Mutating a helical minibinder against an RH2 domain-containing protein

The target, an RH2 domain-containing protein from Rhabditomorpha: MFELKEMSHKQKEEIKALQRDVEQYACEVENLQNSIEKLIRQNEELLRKNTSLQKQGRMIVEEKMEIIRRLEKTEEANIQLRRMLSDTDRACKDLQQASQLDDEPRFTLAELREVLQEKNVLKGRVMELEEELENLRPGRKERERDDLLRCERQFSIFWY

The starting binder, 75 residues long: MSLLEKVDKQLEKFLKEKEKAVKSAEENMKDLRKIYEYGPLSDKFKEKLAKKLKRMEEANKEVKKKIEEIKEELS

A model of the two together, with the target as the first chain:
Amino acid sequence: MFELKEMSHKQKEEIKALQRDVEQYACEVENLQNSIEKLIRQNEELLRKNTSLQKQGRMIVEEKMEIIRRLEKTEEANIQLRRMLSDTDRACKDLQQASQLDDEPRFTLAELREVLQEKNVLKGRVMELEEELENLRPGRKERERDDLLRCERQFSIFWY
Amino acid sequence: MSLLEKVDKQLEKFLKEKEKAVKSAEENMKDLRKIYEYGPLSDKFKEKLAKKLKRMEEANKEVKKKIEEIKEELS
């Protein structure tokens, strides 16, 4: 009788200890589940943010490609205008030489004036394109401006 | 600053932010995988977590693919 009562009391104490352990493990599991839900929520926010940023990334790439196309188009136009300017400069030199040899140079000087006006127009257009190139890519404009200024000094001497 | 330089810096900043977010998500998923493998979770909760992990991994892989596509367009 007494031994059975003592065994029952011991089992009751063991049950209480196990119940305490179960409650402790339940709290640990609940804390872990809350941590998991937080990490999942953070990752879902990152995913939504990344989806929005993908659209922004495509827009930035498209903007860059448009700037590149505009740069290429402007460079091609500038090369063409510089060729026209070179041809016009050669025509000016030929007309100046012809006016010196001509006994009645009135028509030659009139044609020279017209071609010099065309040259000035072409210089203006080249400078406009050089300005646009500087706004798009600055290192290129500085080099091209220096070349144009060297040519302009040559023409100034020639003109006077 | 030129227009091309402004756009290039904007794009560089954008790509670095994207890559940082991808790396942070990968670190979080690494922690979640450890909890999945070793944590004291019920089978029902483990199944739920495995589904979400798979979805997050697939989404992150797609983002990484998009970043690489943007880098290829720039090279």

The site runs along a helical stretch of the target, from about L32 to I67, and takes in a separate patch at N135 to P138. The binder lays two helices against it, with the first making most of the contacts. All structures and binding effects here come from computation rather than experiment. Each round mutates the current lead, initially the starting binder, and is judged against it.

What does D8E/A21R do? The predicted effect is strongly negative, and no reliable binding pose emerges. In the lead, binder D8 forms a salt bridge with target K64, while A21 only grazes target L46 and N50. Glutamate keeps the charge but lengthens the reach, and arginine may crowd the interface. Either could be responsible.

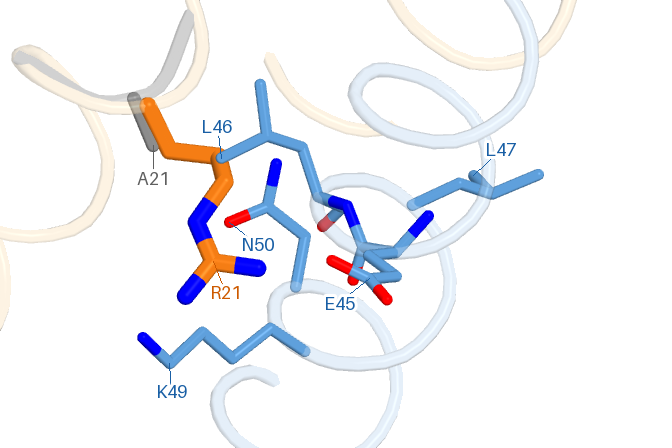
A21R laid onto the earlier design's pose near target L46, K49 and N50, with the old side chain gray, the new one orange and target residues blue. In every panel, a dashed line is a polar contact in that particular model; a bond that most other predictions lack is treated as absent in the text.

How does L4T/L41S fare? It comes out far behind in the prediction, with no trustworthy pose. Binder L4 had rested against target K64 and I67, and the loop residue L41 against target L32 and I36. Smaller, polar replacements plausibly weaken hydrophobic packing at both ends of the interface at once.

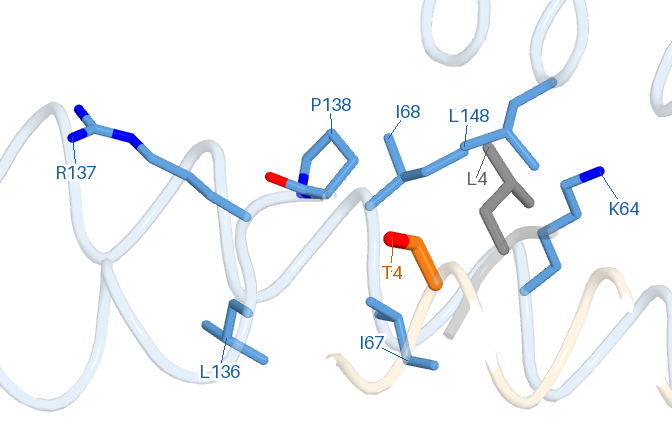
L4T with target K64, I67 and L136 to P138.

What about N28E alone? It is predicted to be severely damaging, and the model cannot place the binder with confidence. Binder N28 touches target L39 and hydrogen bonds to target N43. Glutamate is longer, charged and unable to donate a side-chain hydrogen bond, any of which could unsettle a spot that suits a neutral amide.

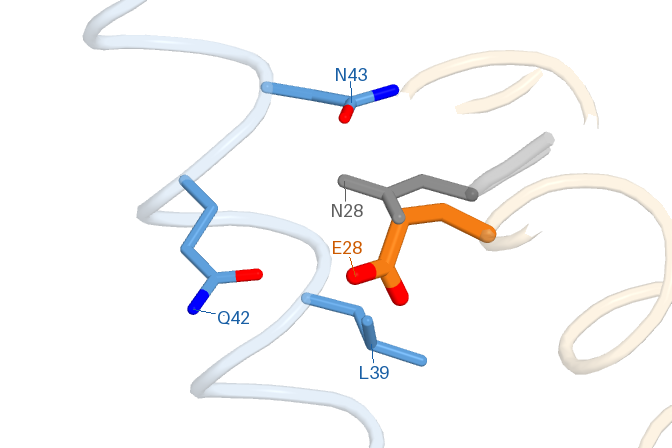
N28E laid onto the earlier design's pose beside target L39, Q42 and N43.

Where does Q10F/P40L leave the design? It is expected to be a weaker binder. F10 keeps the contact with target I60 and adds target F155, but L40 meets target E28 where proline met target L32. Binder L41 also loses target I36, and V7 loses target E63. Proline may help shape the loop, though its part is not isolated.

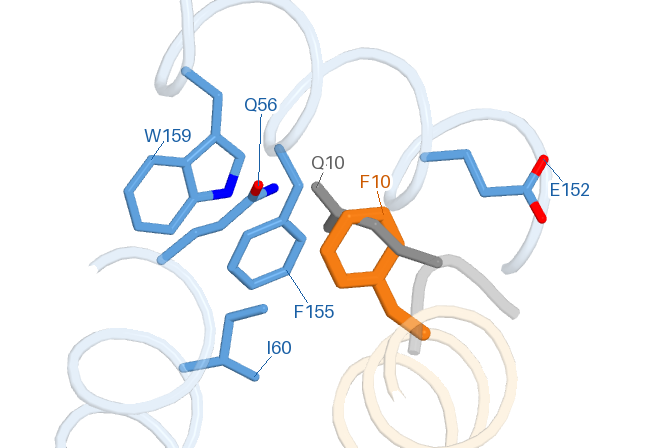
Q10F with target Q56, I60, F155 and W159.

What happens with S2Y? The predicted effect is negative. Binder S2 lies against target R137, whereas tyrosine merely brushes target N135 and P138. The ring seems to find no pocket at this end of the chain, and a new hydrogen bond from binder N28 to target Q42 does not compensate.

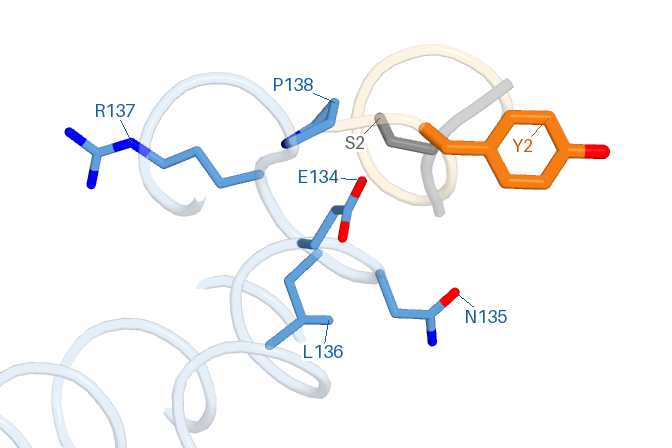
S2Y beside target residues E134 to P138.

How does V7P/A25L turn out? The pair is predicted to be highly damaging and yields no dependable pose. Binder V7 sat among target E63, K64 and I67, while A25 hardly reached target N43 and L46. Proline lacks the backbone NH that a helix needs, making it the likelier cause, but the leucine is not tested separately.

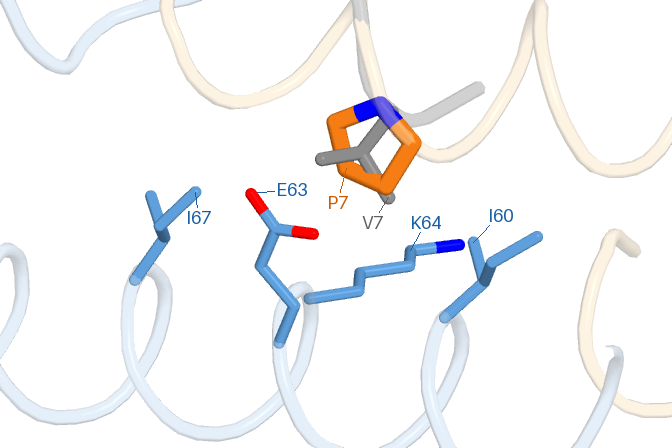
V7P with target I60, E63, K64 and I67.

What is the effect of K18N? It is predicted to be tolerated, with no real change, so the lead keeps lysine. Binder K18 lies against target N50 and hydrogen bonds to its backbone. Asparagine gives that up and touches target L53 instead, which suggests the bond is dispensable in this design.

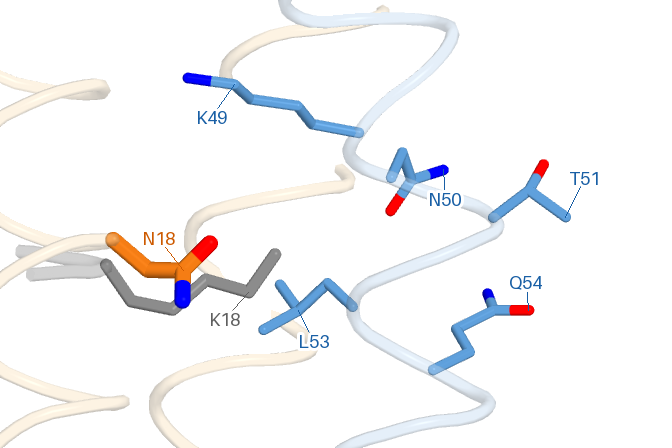
K18N with target N50, L53 and Q54.

What comes of L3E? This variant is expected to be a stronger binder and becomes the current lead. Like leucine, binder E3 contacts target I67 and makes a backbone hydrogen bond with target N135. It adds packing against target L136 and a salt bridge with target R70. The likely reason for the gain is that glutamate's carbon stem preserves the packing while its tip pairs with a nearby positive charge.

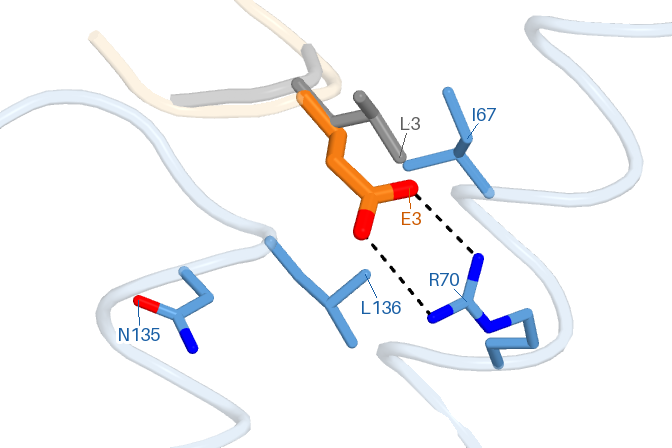
L3E with target I67, R70, N135 and L136.

How does I35V/F45E compare? It falls behind in the prediction. Binder I35 touched target L32 and I36, and the shorter valine reaches only I36. Binder F45 covered target Q33 and I36, but glutamate finds no lasting partner. Binder L32, L41 and M56 each lose a contact too, suggesting that this hydrophobic patch loosens as a whole.

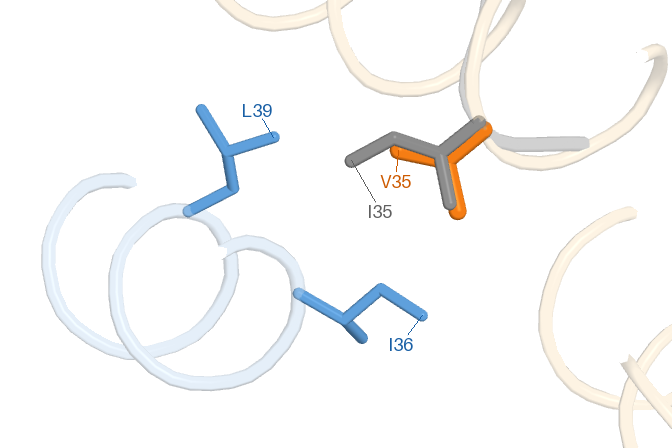
I35V near target I36 and L39, with the old binder laid onto the new pose.

What does L4F/V22I bring? The predicted effect is negative. Binder F4 still touches target K64, I67 and P138, but lacks the backbone hydrogen bond that L4 made with target L136. Position 22 scarcely reaches target N50 either way, and binder M56 loses target L47. These small shifts do not clearly explain the result.

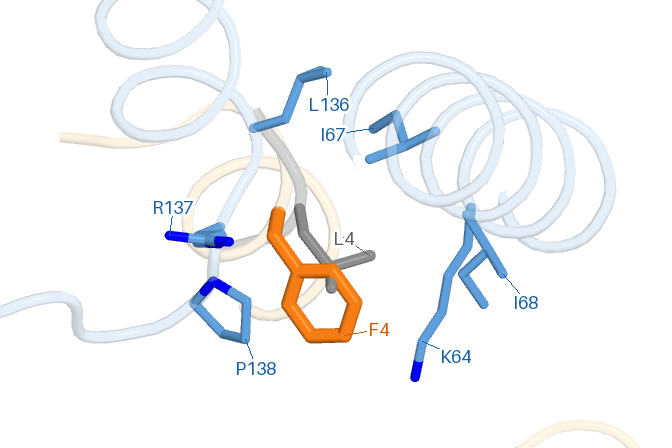
L4F with target K64, I67 and L136 to P138.

And A21N/A25I? The pair comes out ahead in the prediction and is carried forward. Both binder alanines had only skimmed the target. Now N21 rests against target L46 and N50 and hydrogen bonds to N50, while I25 fits against target N43, L46 and L47. Binder E17 and K18 gain contacts as well, though K52 loses its salt bridge with target E44. Filling the space along the middle of the helix probably helps, but the credit cannot be divided.

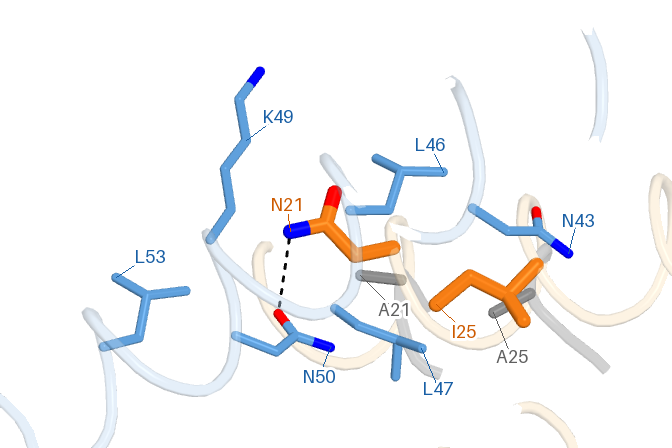
A21N and A25I with target N43, L46, L47 and N50.

What follows from D8N/L32T? Predicted binding is about level, and neither mutation is kept. Binder N8 replaces the salt bridge to target K64 with a hydrogen bond. Binder T32 holds target I36 but lets go of target L39 and I40, while binder I70 gains target V61. The remaining interface may be enough to absorb these losses.

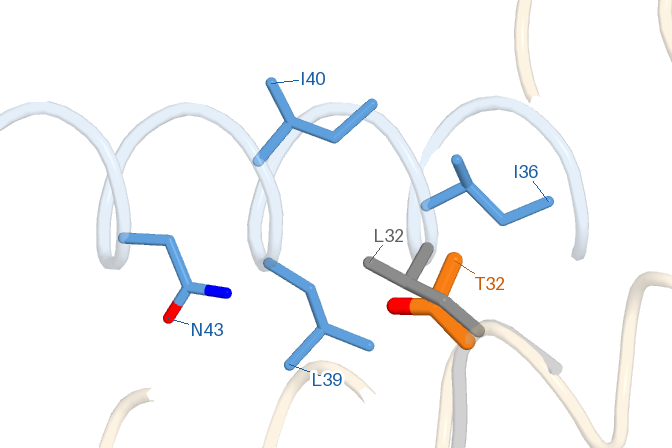
L32T with target I36, L39, I40 and N43.

How does the design respond to E5D/S24Q? The pair is predicted to be advantageous and joins the current lead. Binder D5 stays against target P138 and adds a hydrogen bond to the backbone of target G139. Q24 packs against target L46, which serine scarcely reached. Elsewhere, binder E3, L15 and L74 gain contacts with target N135, F155 and R143 respectively, while S2 loses its packing on target R137 and L4 its backbone bond to target L136. A shorter acid may suit the loop and a longer side chain the helix, but neither is tested alone.

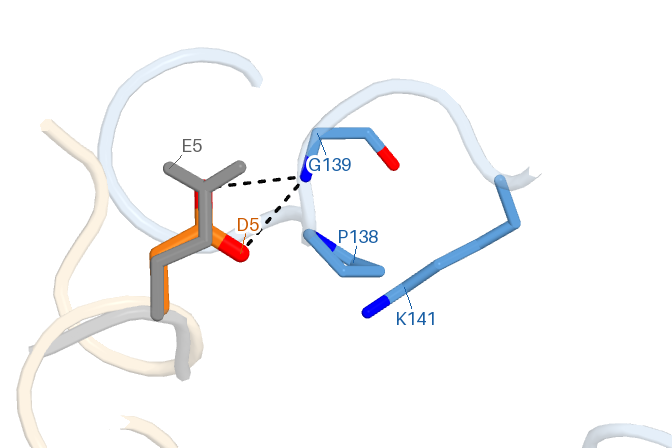
E5D with target P138, G139 and K141.

What does L4A/E17H change? The result is expected to be a weaker binder. Binder L4 lay against target K64, I67 and I68, whereas alanine touches target R137 and P138. H17 largely loses the contact that glutamate had with target L53, and binder E3 slips off target I67 and L136. Packing thins in two places, and either could matter.

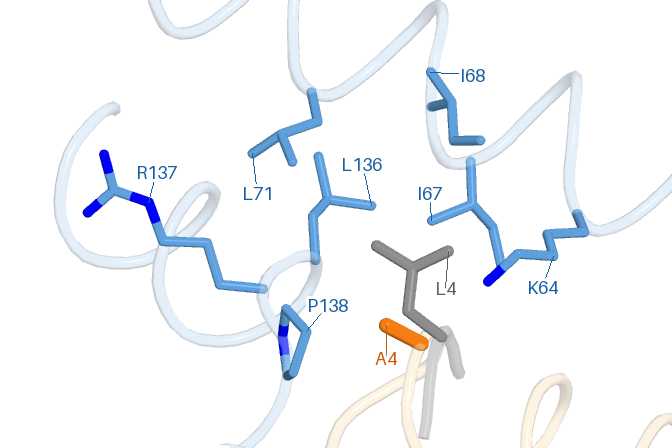
L4A with target K64, I67, I68, R137 and P138.

Where does L4I/L74F land? It comes out behind in the prediction. Binder I4 keeps target I67 and trades K64 and I68 for L136 and P138, with a backbone bond to L136. Binder L74 had packed against target C151 and F155 and made a backbone hydrogen bond to target R143. Phenylalanine meets target V61, K64 and M65 instead, so the end of the second helix may be less well seated.

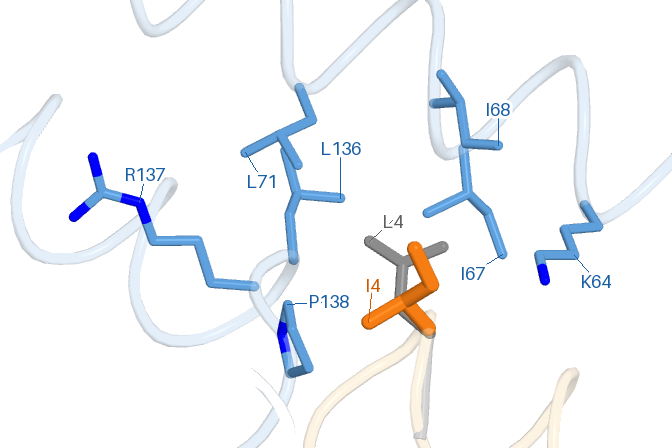
L4I with target K64, I67, I68, L136 and P138.

What is the outcome of K18I/N21Q? The pair is predicted to be damaging. In this lead, binder K18 touches target N50, L53 and W159 and hydrogen bonds with N50 and Q54. Isoleucine retains only L53. Binder Q21 still contacts target L46 and N50 but loses the hydrogen bond to N50. Losing this polar network is a plausible cause, although K18N was tolerated earlier, when lysine had fewer partners.

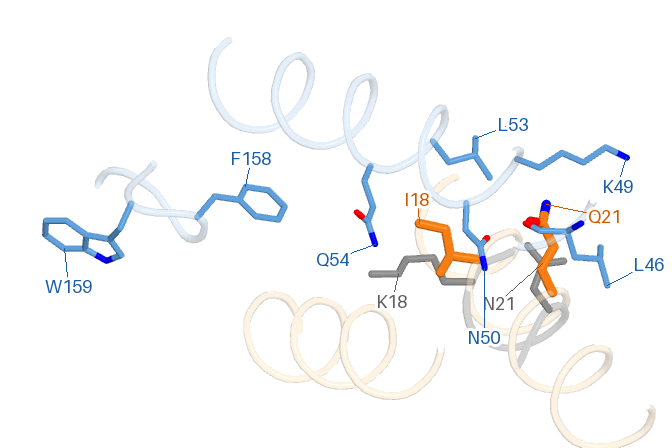
K18I and N21Q with target L46, N50, L53, Q54 and W159.

How does L4A/I35P do? The predicted effect is neutral, and the lead stands. Binder A4 again leaves target K64, I67 and I68, touching only P138. P35, near the end of the first helix where proline is often less disruptive, keeps isoleucine's contacts with target L32 and I36. Since alanine is tolerated here, E17H becomes the likelier cause of the earlier L4A/E17H decline, though this remains an inference.

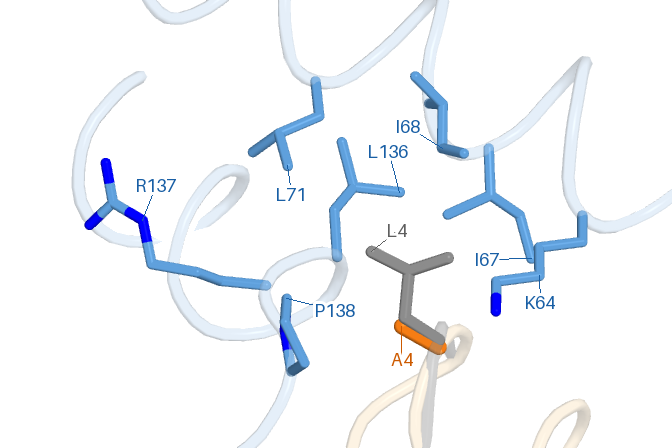
L4A with target K64, I67, I68 and P138.

What about L4W on its own? It finishes even with the lead in the prediction and is not adopted. Binder W4 keeps target K64 and I68, loses I67, and reaches L71, R137, P138 and E152. Meanwhile binder E3 loses target L136, and V7 loses target E63. There is room for a large ring, but a wider footprint brings no predicted gain.

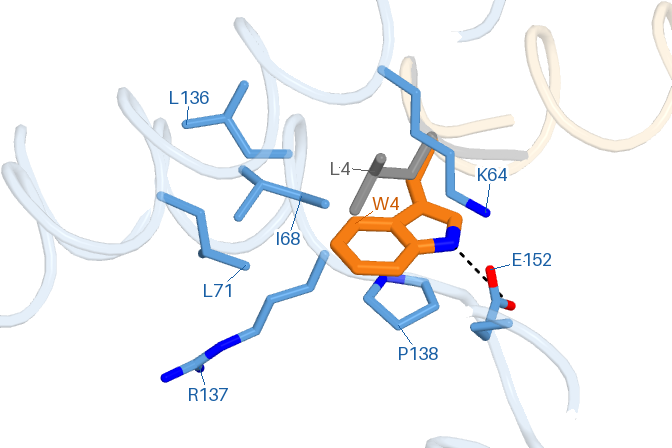
L4W with target K64, I68, L71, R137, P138 and E152.

What does E3Y/E17P do? It is expected to be a much weaker binder. Y3 keeps the packing against target I67 and L136 and the backbone bond with target N135, but loses the salt bridge to target R70 and a second bond to N135. P17 leaves target L53 and puts a proline in the middle of the first helix. The lost charge pair and a distorted helix could both contribute.

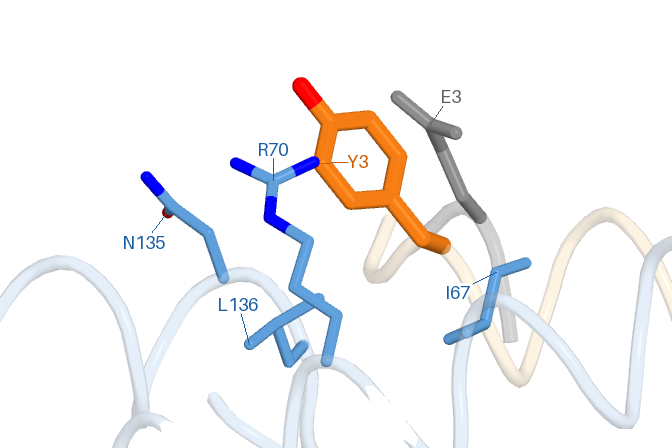
E3Y with target I67, R70, N135 and L136.

The best design overall carries L3E/E5D/A21N/S24Q/A25I. It comes out far ahead of the starting binder in the prediction, with a confidently modelled interface.

Its sequence: MSELDKVDKQLEKFLKEKEKNVKQIEENMKDLRKIYEYGPLSDKFKEKLAKKLKRMEEANKEVKKKIEEIKEELS

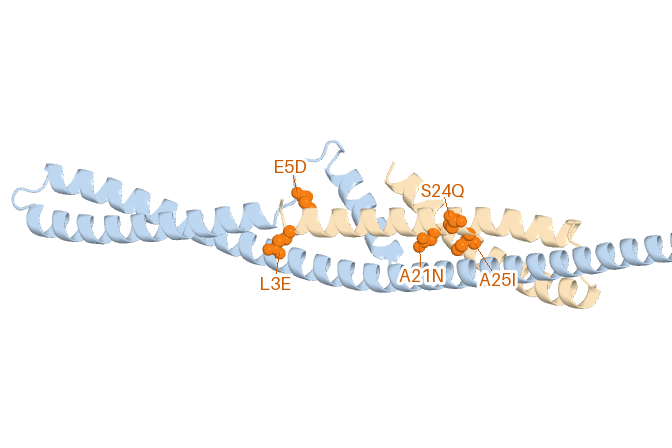
The whole final complex, with the target pale blue, the binder pale orange and the side chains that differ from the start as orange spheres.

Against this target, the predictions favor a long, unbroken first helix with well-matched polar contacts. Glutamate at binder position 3, paired with target R70, is the one gain traced to a single mutation. Aspartate at 5, bonded to the target loop at G139, is favored together with glutamine at 24. In the middle, asparagine at 21 and isoleucine at 25 jointly fill the space along target N43, L46, L47 and N50, flanked by lysine at 18 and a neutral asparagine at 28.

Hydrophobic side chains carry much of the remaining modelled interface. Binder V7, L11 and F14 follow the target from L53 to I67, binder I35, L41 and F45 gather around target I36, and binder L15, I70 and L74 meet target F155. Position 4 accepts side chains as different as alanine and tryptophan in some settings, but no variant changed there beats its leucine-bearing lead.

The predictions argue against glutamate at 28 and tyrosine at 2. With less certainty, because these mutations came in pairs, they also disfavor proline at 7 or 17, arginine at 21, polar replacements at 41 or 45, phenylalanine at 74, and removing the hydrogen bonds that positions 18 and 21 make around target N50.